Designing a minibinder for a DUF1232 protein

The surface this binder covered on its target, a DUF1232 domain-containing protein from unclassified candidate division Zixibacteria, was partly helix and partly loop. The helices exposed aromatic and other nonpolar side chains, while a neighboring loop carried several negative charges.

Target sequence: MLSAFDNHLRTLASTSNGQFRDELRKRLNGKLTDDQVATLKEFIFLLPTTLKLFSRYWNRKTTPAEAKRLSGFIMTYVYQPRDFLPEETIGLFGYLDDAYMVVSTYLRIQEHFLGDWREKTQEELDLTARARKLITAPRLVIPEVTERIDRVLDKLVAGDEAEFGKMIADLSR

Starting minibinder, 79 residues long: HNLVLQAIIGKRDLLADLLDDLNADEPEDEEDEEVLEEVDELIREAESMSKKEQRKVLKKVKRLAFKYMAKYFKRKLNQ

Computed backbone of the complex, before any changes:
């Protein structure tokens, strides 16, 4: 259970709401609603839940090999030293790129590698439905980042890691 | 608010939670405890540092966690 990290994110949400709203306003060209703020926070809050499922996929002996490998891969790369969005500067909003990468990978794993593996748990059904509903919000706010992540993940699922390597190299500069 | 220190703490909390979940059905590995203690020591040292120095600690914590997680998954695949 990822309770310490979840609590950390929720504390950032409660203590730095003004900064989160300021970052969002910059990217939405002026018009900002409370619903947009809540939607993006809800998306970021999927991050601990999704990582918990990755750890379960890694641990379960029957998990298809590609799903297991990608689960371990993403749990490692949440720690890559350079991010698109620096949380040390912009707080909670800085987790949006990690959330997008992790949640988008989860949806691809479900679609491409877990379709007939076993009966879905209620937790998986809920997360998948929630992720699909919310995932358009970050695409409106950080489209350059989400488009790059999507391109990289489409290649990664197809077995081509070259675009992922380019993305990491670009971030490391 | 000290966002740099909070970022370090966030990466520590994530590491602890991931290792706890990954080891849920197994005895805790001494190497896992050692990496968390190293990160906790870095956080204790960072509490008295400037923000500039704390950014260096954040990058060190990220690199340490990255290296450890990569080693963790590689090691477990070879079992």
């Amino acid at each position: 259970m990822l309770s310490a990290f979840d609590n950390h994110l929720r504390t950032l949400a409660s203590t730095s709401n003004g900064q989160f709203r300021d970052e969002l306003r910059k990217r939405l060209n002026g018009k900002l609603t409370d619903d947009q703020v809540a939607t993006l926070k809800e998306f970021i809050f999927l991050l601990p839940t999704t990582l918990k499922l990755f750890s379960r996929y890694w641990n379960r002996k029957t998990t298809p090999a590609e799903a297991k490998r990608l689960s371990g891969f993403i749990m490692t790369y949440v720690y890559q030293p350079r991010d698109f969005l620096p949380e040390e500067t912009i707080g909670l909003f800085g987790y949006l790129d990690d959330a997008y990468m992790v949640v988008s990978t989860y949806l691809r794993i479900q679609e491409h590698f877990l379709g007939d593996w076993r009966e879905k748990t209620q937790e998986e059904l809920d997360l998948t439905a929630r992720a699909r509903k919310l995932i358009t919000a970050p695409r409106l706010v950080i489209p350059e980042v989400t488009e790059r992540i999507d391109r990289v993940l489409d290649k990664l699922v197809a077995g081509d890691e070259a675009e992922f390597g380019k993305m990491i190299a670009d971030l490391s500069r | 608010h000290n966002l740099v220190l909070q970022a370090i703490i966030g990466k520590r909390d994530l590491l602890a939670d991931l290792l706890d979940d990954l080891n849920a059905d197994e005895p805790e590995d001494e190497e896992d405890e050692e990496v968390l203690e190293e990160v906790d020591e870095l956080i204790r040292e960072a509490e008295s540092m400037s923000k500039k120095e704390q950014r260096k600690v954040l990058k060190k914590v990220k690199r340490l966690a990255f290296k450890y997680m990569a080693k963790y998954f590689k090691r477990k695949l070879n079992q």

The binder's first helix ran past the target's Phe5, His8 and Tyr79 toward Met75 and Trp58. Its third helix lay against the target's Trp58, Thr76, Tyr79 and acidic loop. Each candidate was made from the best design so far. All structures and binding effects described here are computational predictions that only experiments could confirm.

Candidate 1. D17S/L77V changed the binder's Asp17, which hydrogen-bonded to the backbone of target Ala4 and Phe5, and its Leu77, which rested on target Trp58. Predicted binding was about the same, and the pair was not kept. Serine held only the bond to Phe5, while valine still reached Trp58. New packing by binder Leu14 and Leu18 may have offset the loss.

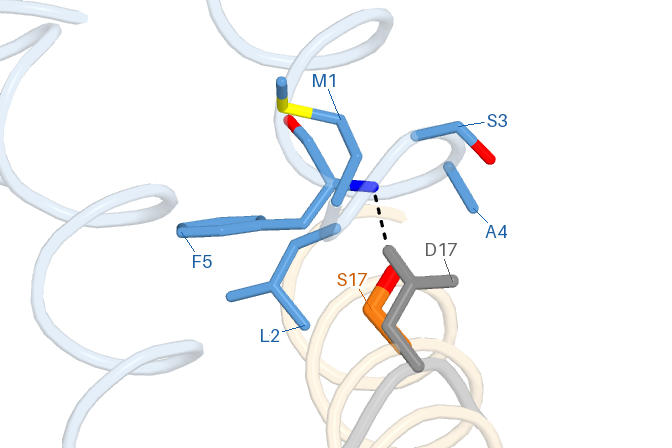
D17S beside target residues Met1 through Phe5, with the old side chain in gray, the new one in orange and the target's residues in blue. The close-ups each come from a single predicted structure, whose polar contacts are dashed; the text follows the consensus of the predictions, so the two can differ.

Candidate 2. L14A/L22M replaced two binder leucines: Leu14 touched target Phe5 and Tyr79, and Leu22 sat against target Ser55, Trp58 and Met75. Predicted binding became much weaker. Alanine kept both neighbors, but methionine lost Met75. A smaller nonpolar surface at position 14 or a poorer fit at 22 could have been responsible.

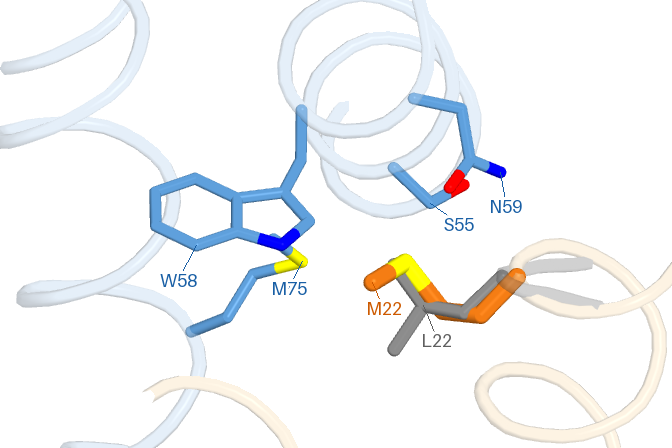
L22M with the target's Ser55, Trp58, Asn59 and Met75.

Candidate 3. H1D altered the binder's first residue, which lay in a loop and had no lasting contact with the target. The substitution left predicted binding essentially unchanged and was dropped. Aspartate found no steady partner either, which probably explains why its charge mattered little.

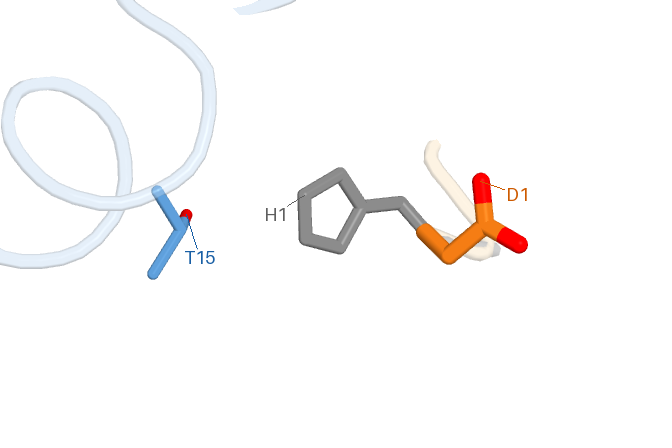
H1D with the target's Thr15.

Candidate 4. L15W/F73T enlarged binder Leu15, which lay on target Tyr79, and shrank binder Phe73, which covered target Trp58, Gly72 and Met75. The result was far weaker predicted binding. Tryptophan preserved the Tyr79 contacts, while threonine lost Met75 and hydrogen-bonded to target Thr76. Removing a broad ring from a nonpolar patch was a plausible cost, although the bulky tryptophan may also have contributed.

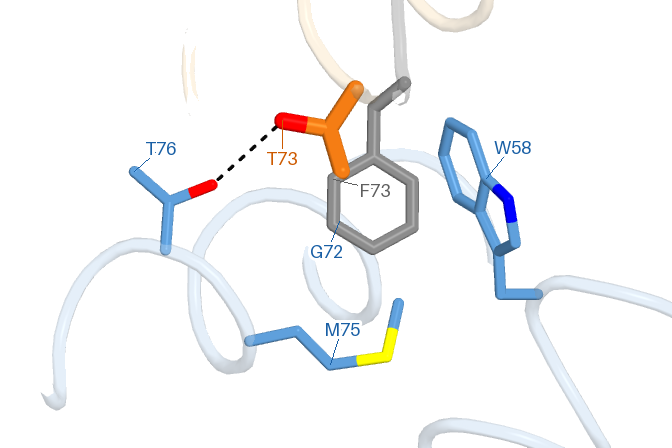
F73T with the target's Trp58, Gly72, Met75 and Thr76.

Candidate 5. L77M exchanged the binder leucine resting on target Trp58 for methionine. Predicted binding was stronger, and this became the best design so far. Methionine also lay on Trp58, and its longer, flexible chain may have fitted the ring better. Contacts shifted elsewhere too, with binder Leu14 reaching target Val78 and binder Leu3 trading target Glu88 for Gln19, so the cause need not have been local.

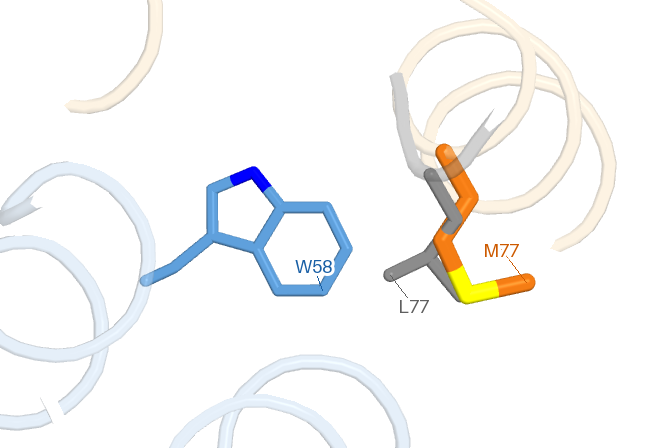
L77M with the target's Trp58.

Candidate 6. L15R put arginine in place of binder Leu15, which met target Tyr79 through both packing and a backbone hydrogen bond. Predicted binding weakened sharply. The binder could no longer be placed reliably on the target, leaving no new contacts to interpret. A charged group was probably a poor replacement for a leucine packed so close to the tyrosine.

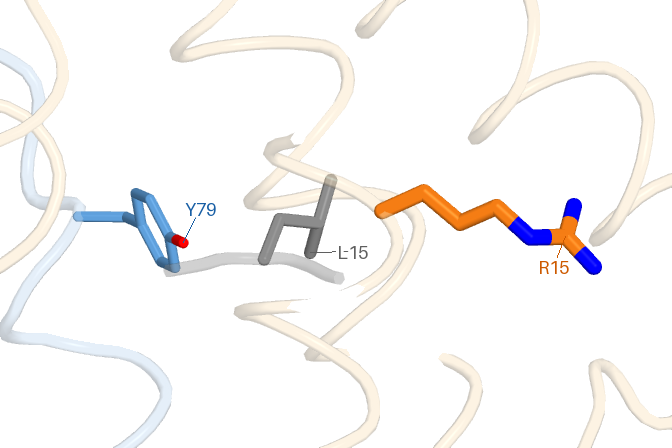
L15R, overlaid on the earlier design's pose, with the target's Tyr79.

Candidate 7. V4E/L18Q made two binder positions polar: Val4, which touched target Ile90, and Leu18, which touched target Leu2 and Met75. Predicted binding held level, and neither substitution was retained. Glutamate still lay against Ile90. Glutamine hydrogen-bonded to the target's Tyr79 and Met75 backbone, perhaps making up for the leucine's lost packing.

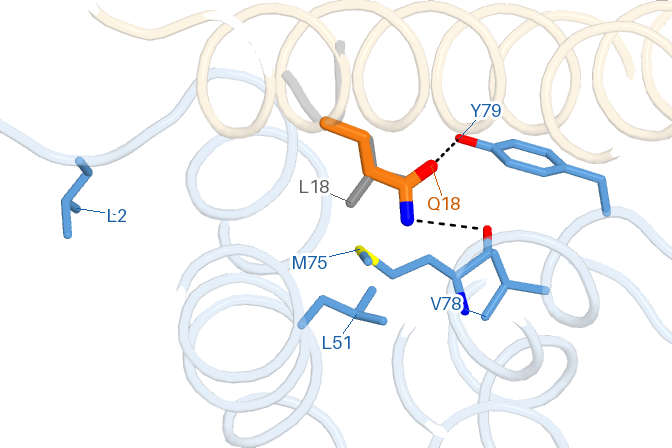
L18Q with the target's Leu2, Leu51, Met75, Val78 and Tyr79.

Candidate 8. L22F introduced a ring at binder Leu22, which nestled against target Ser55, Trp58 and Met75 and made a backbone hydrogen bond to target Asn59. This substitution alone made predicted binding much weaker. Phenylalanine kept Ser55 and Trp58 but lost Met75 and the bond to Asn59. Since both side chains are hydrophobic, the site appeared to select for shape as well.

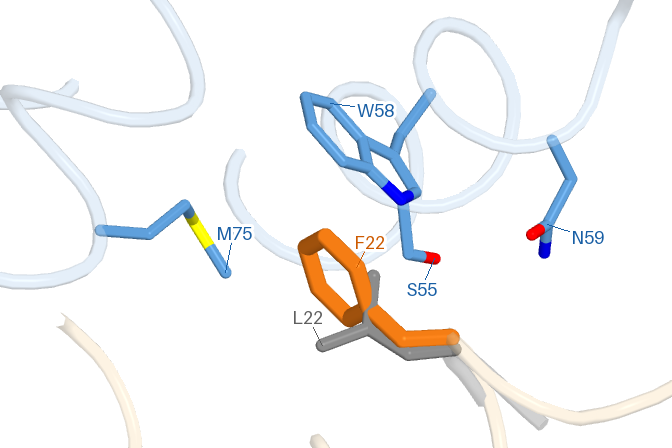
L22F with the target's Ser55, Trp58, Asn59 and Met75.

Candidate 9. V4L/K59R changed binder Val4, next to target Ile90, and binder Lys59, which had no consistent partner. There was no real change in predicted binding, so the pair was set aside. Leucine stayed on Ile90, and arginine formed a salt bridge with target Glu87. Surface charge pairs often add little because water already solvates both partners well, which may have been the case here.

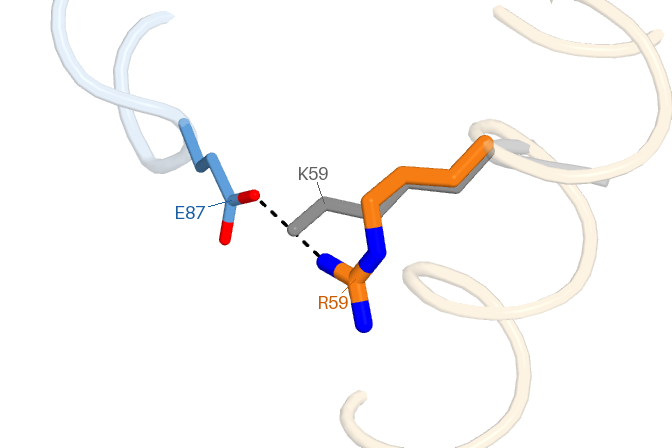
K59R with the target's Glu87.

Candidate 10. G10I/L22H replaced binder Gly10, which only grazed target Phe5, His8 and Tyr95, and binder Leu22, seated on target Ser55, Trp58 and Met75. Predicted binding was far weaker. No dependable arrangement of the complex emerged. Isoleucine may have crowded a spot where the helix passed close to the target, or histidine may have been too polar or wrongly shaped for the leucine's site.

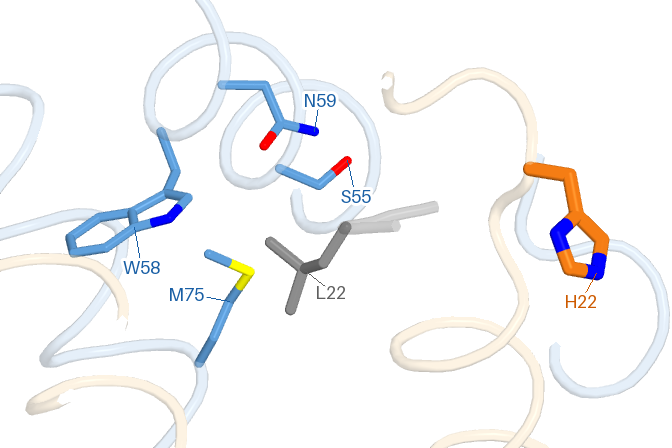
L22H, overlaid on the earlier design's pose, with the target's Ser55, Trp58, Asn59 and Met75.

Candidate 11. K11F removed the charge of binder Lys11, which lay along target Tyr79 and formed a salt bridge with target Asp98. Predicted binding stayed roughly where it was, and lysine remained. Phenylalanine packed against the target's Tyr79 and Tyr95, suggesting that aromatic contact could stand in for the salt bridge.

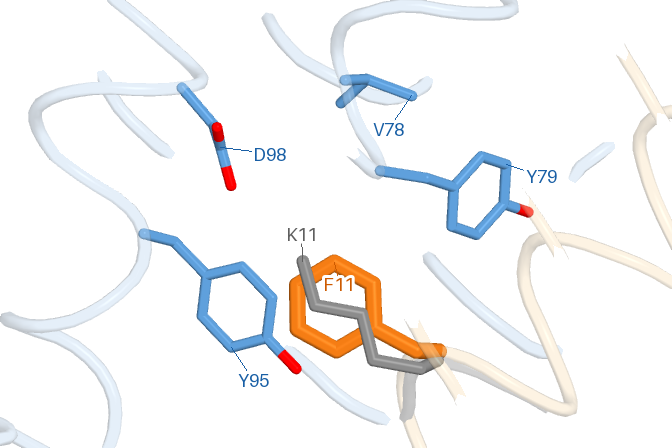
K11F with the target's Val78, Tyr79, Tyr95 and Asp98.

Candidate 12. L14F/L22T enlarged binder Leu14, which touched target Phe5, Val78 and Tyr79, and shortened binder Leu22, which touched target Ser55, Trp58 and Met75. Much weaker predicted binding followed. Phenylalanine kept its neighbors and added target Leu51, whereas threonine lost all three and merely brushed target Asn59. That made position 22 the likelier cause, though neither substitution was tried alone.

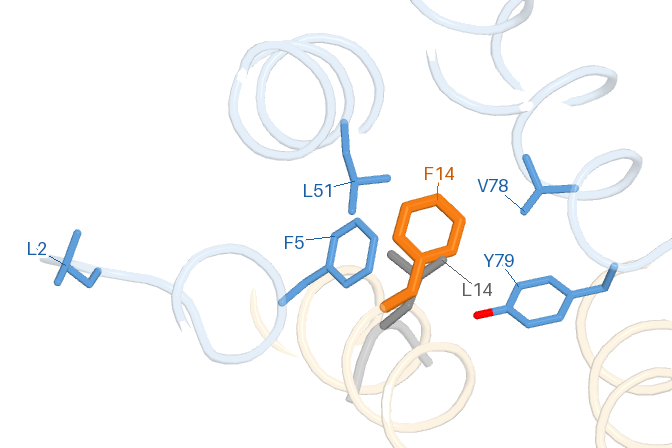
L14F with the target's Leu2, Phe5, Leu51, Val78 and Tyr79.

Candidate 13. D13I/D21A replaced two binder aspartates. Asp13 touched target Ala4, while Asp21 contacted target Met1 and made a backbone hydrogen bond to target Asn59. Predicted binding grew stronger, and both substitutions joined L77M in the best design so far. Isoleucine spread across the target's Ala4, Phe5 and His8, while alanine lost a hydrogen bond to Met1 but still touched it and kept the bond to Asn59. The gain may have come from wider nonpolar contact, from having fewer charges to pull out of water, or both.

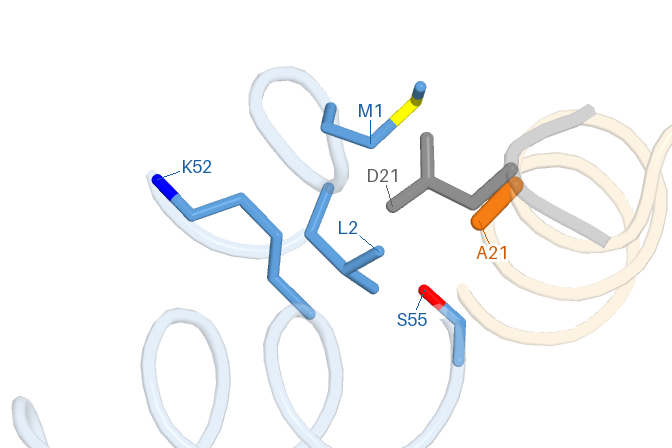
D21A with the target's Met1, Leu2, Lys52 and Ser55.

Candidate 14. K62E reversed the charge of binder Lys62, which formed a salt bridge with target Asp83 and a hydrogen bond to the backbone of target Gln80. Predicted binding hardly moved, and the substitution was not adopted. Glutamate lost both interactions and only skimmed the target's Tyr79 and Pro81, implying that these polar links contributed little overall.

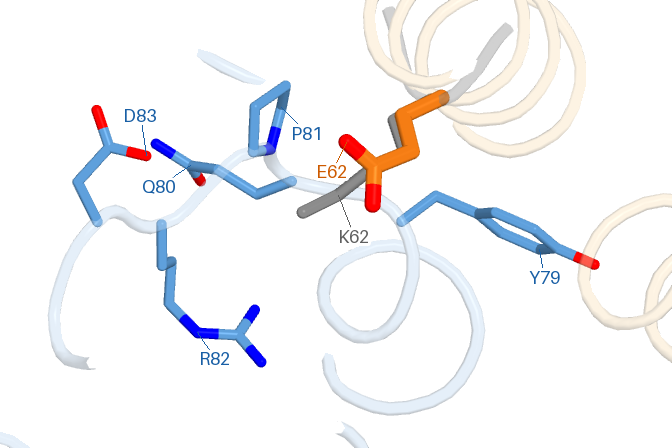
K62E with target residues Tyr79 through Asp83.

Candidate 15. K11R/M77L changed binder Lys11, which engaged target Val78, Tyr79 and Asp98, and binder Met77, which by then touched target Trp58 and Arg69. Predicted binding was comparable, so the best design so far stood. Arginine kept the lysine's contacts and added target Tyr95, while leucine lost Arg69. Given the earlier benefit of methionine, a gain at position 11 may have balanced a loss at 77.

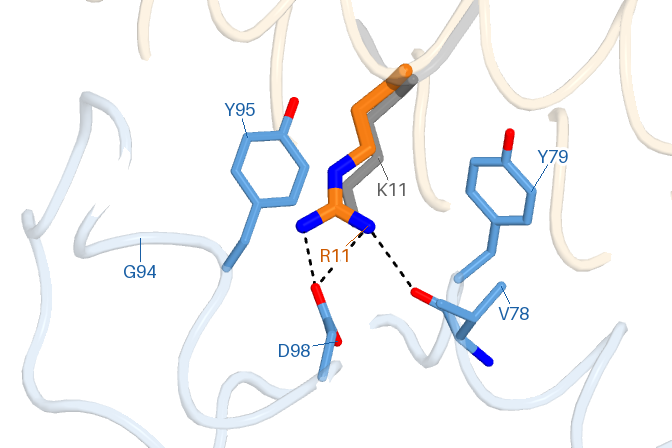
K11R with the target's Val78, Tyr79, Gly94, Tyr95 and Asp98.

Candidate 16. M69D placed an aspartate at binder Met69, which lay over target Thr76 and Tyr79. Predicted binding came out weaker. Aspartate still touched both, but binder Lys11 lost its contacts with Tyr79. A short, charged side chain probably paid a price for shedding water at a site where it had no positive partner on the target.

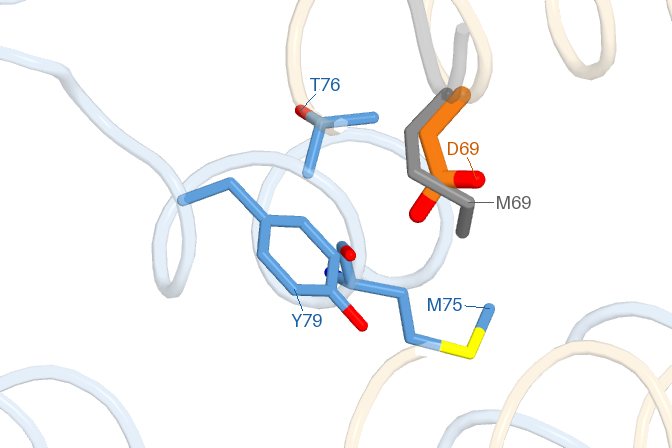
M69D with the target's Met75, Thr76 and Tyr79.

Candidate 17. K11Y/M77L substituted binder Lys11, the partner of target Val78, Tyr79 and Asp98, and binder Met77, the neighbor of target Trp58 and Arg69. Predicted binding was weaker by a wide margin. The binder's position was too uncertain for contacts to explain why. Phenylalanine at 11 and leucine at 77 had each been tolerated in other candidates, so the tyrosine's hydroxyl or this particular combination may have been at fault.

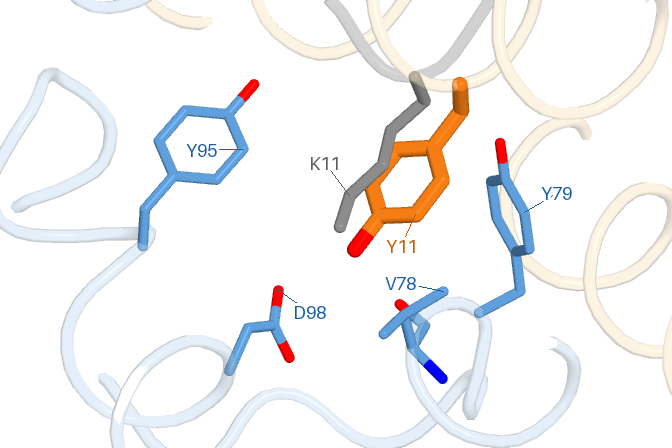
K11Y, overlaid on the earlier design's pose, with the target's Val78, Tyr79, Tyr95 and Asp98.

The best design overall was candidate 13, carrying D13I/D21A/L77M. Its predicted binding was stronger than the starting design's, and its interface was modelled with confidence.

Final sequence: HNLVLQAIIGKRILLADLLDALNADEPEDEEDEEVLEEVDELIREAESMSKKEQRKVLKKVKRLAFKYMAKYFKRKMNQ

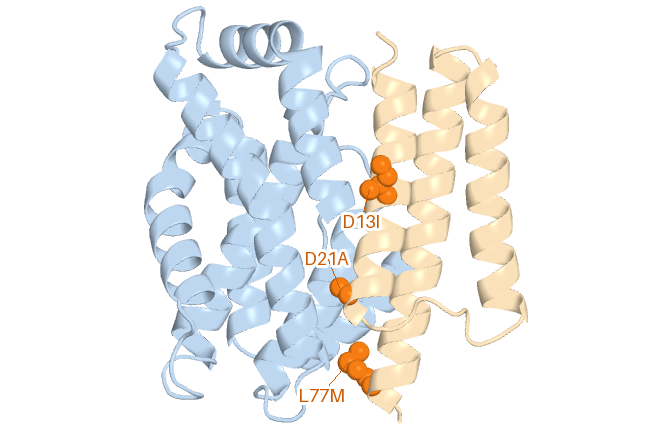
The final complex, with the target in pale blue, the binder in pale orange and the D13I/D21A/L77M side chains as orange spheres.

For this target, the predictions favored a binder that laid well-fitted nonpolar side chains over the target's Phe5, Trp58, Met75 and Tyr79. The clearest preference was for leucine at binder position 22: every candidate that replaced it had much weaker predicted binding, although only phenylalanine was tried alone. Binder Leu15 and Met69 were both preferred to charged replacements beside target Tyr79. Binder Leu14 and Phe73 also looked worth keeping, on evidence from paired substitutions. The predicted gains came at the edges of this patch, from methionine at 77 and from isoleucine at 13 together with alanine at 21.

Salt bridges seemed to count for less, since adding one at binder position 59 or removing one at 62 left predicted binding similar. Position 11 accepted lysine, arginine or phenylalanine, though the candidate with tyrosine fared poorly, and position 18 tolerated a glutamine that found hydrogen-bond partners. The predictions argued against arginine at 15, aspartate at 69 and any reshaping of position 22 that gave up its contact with the target's Met75.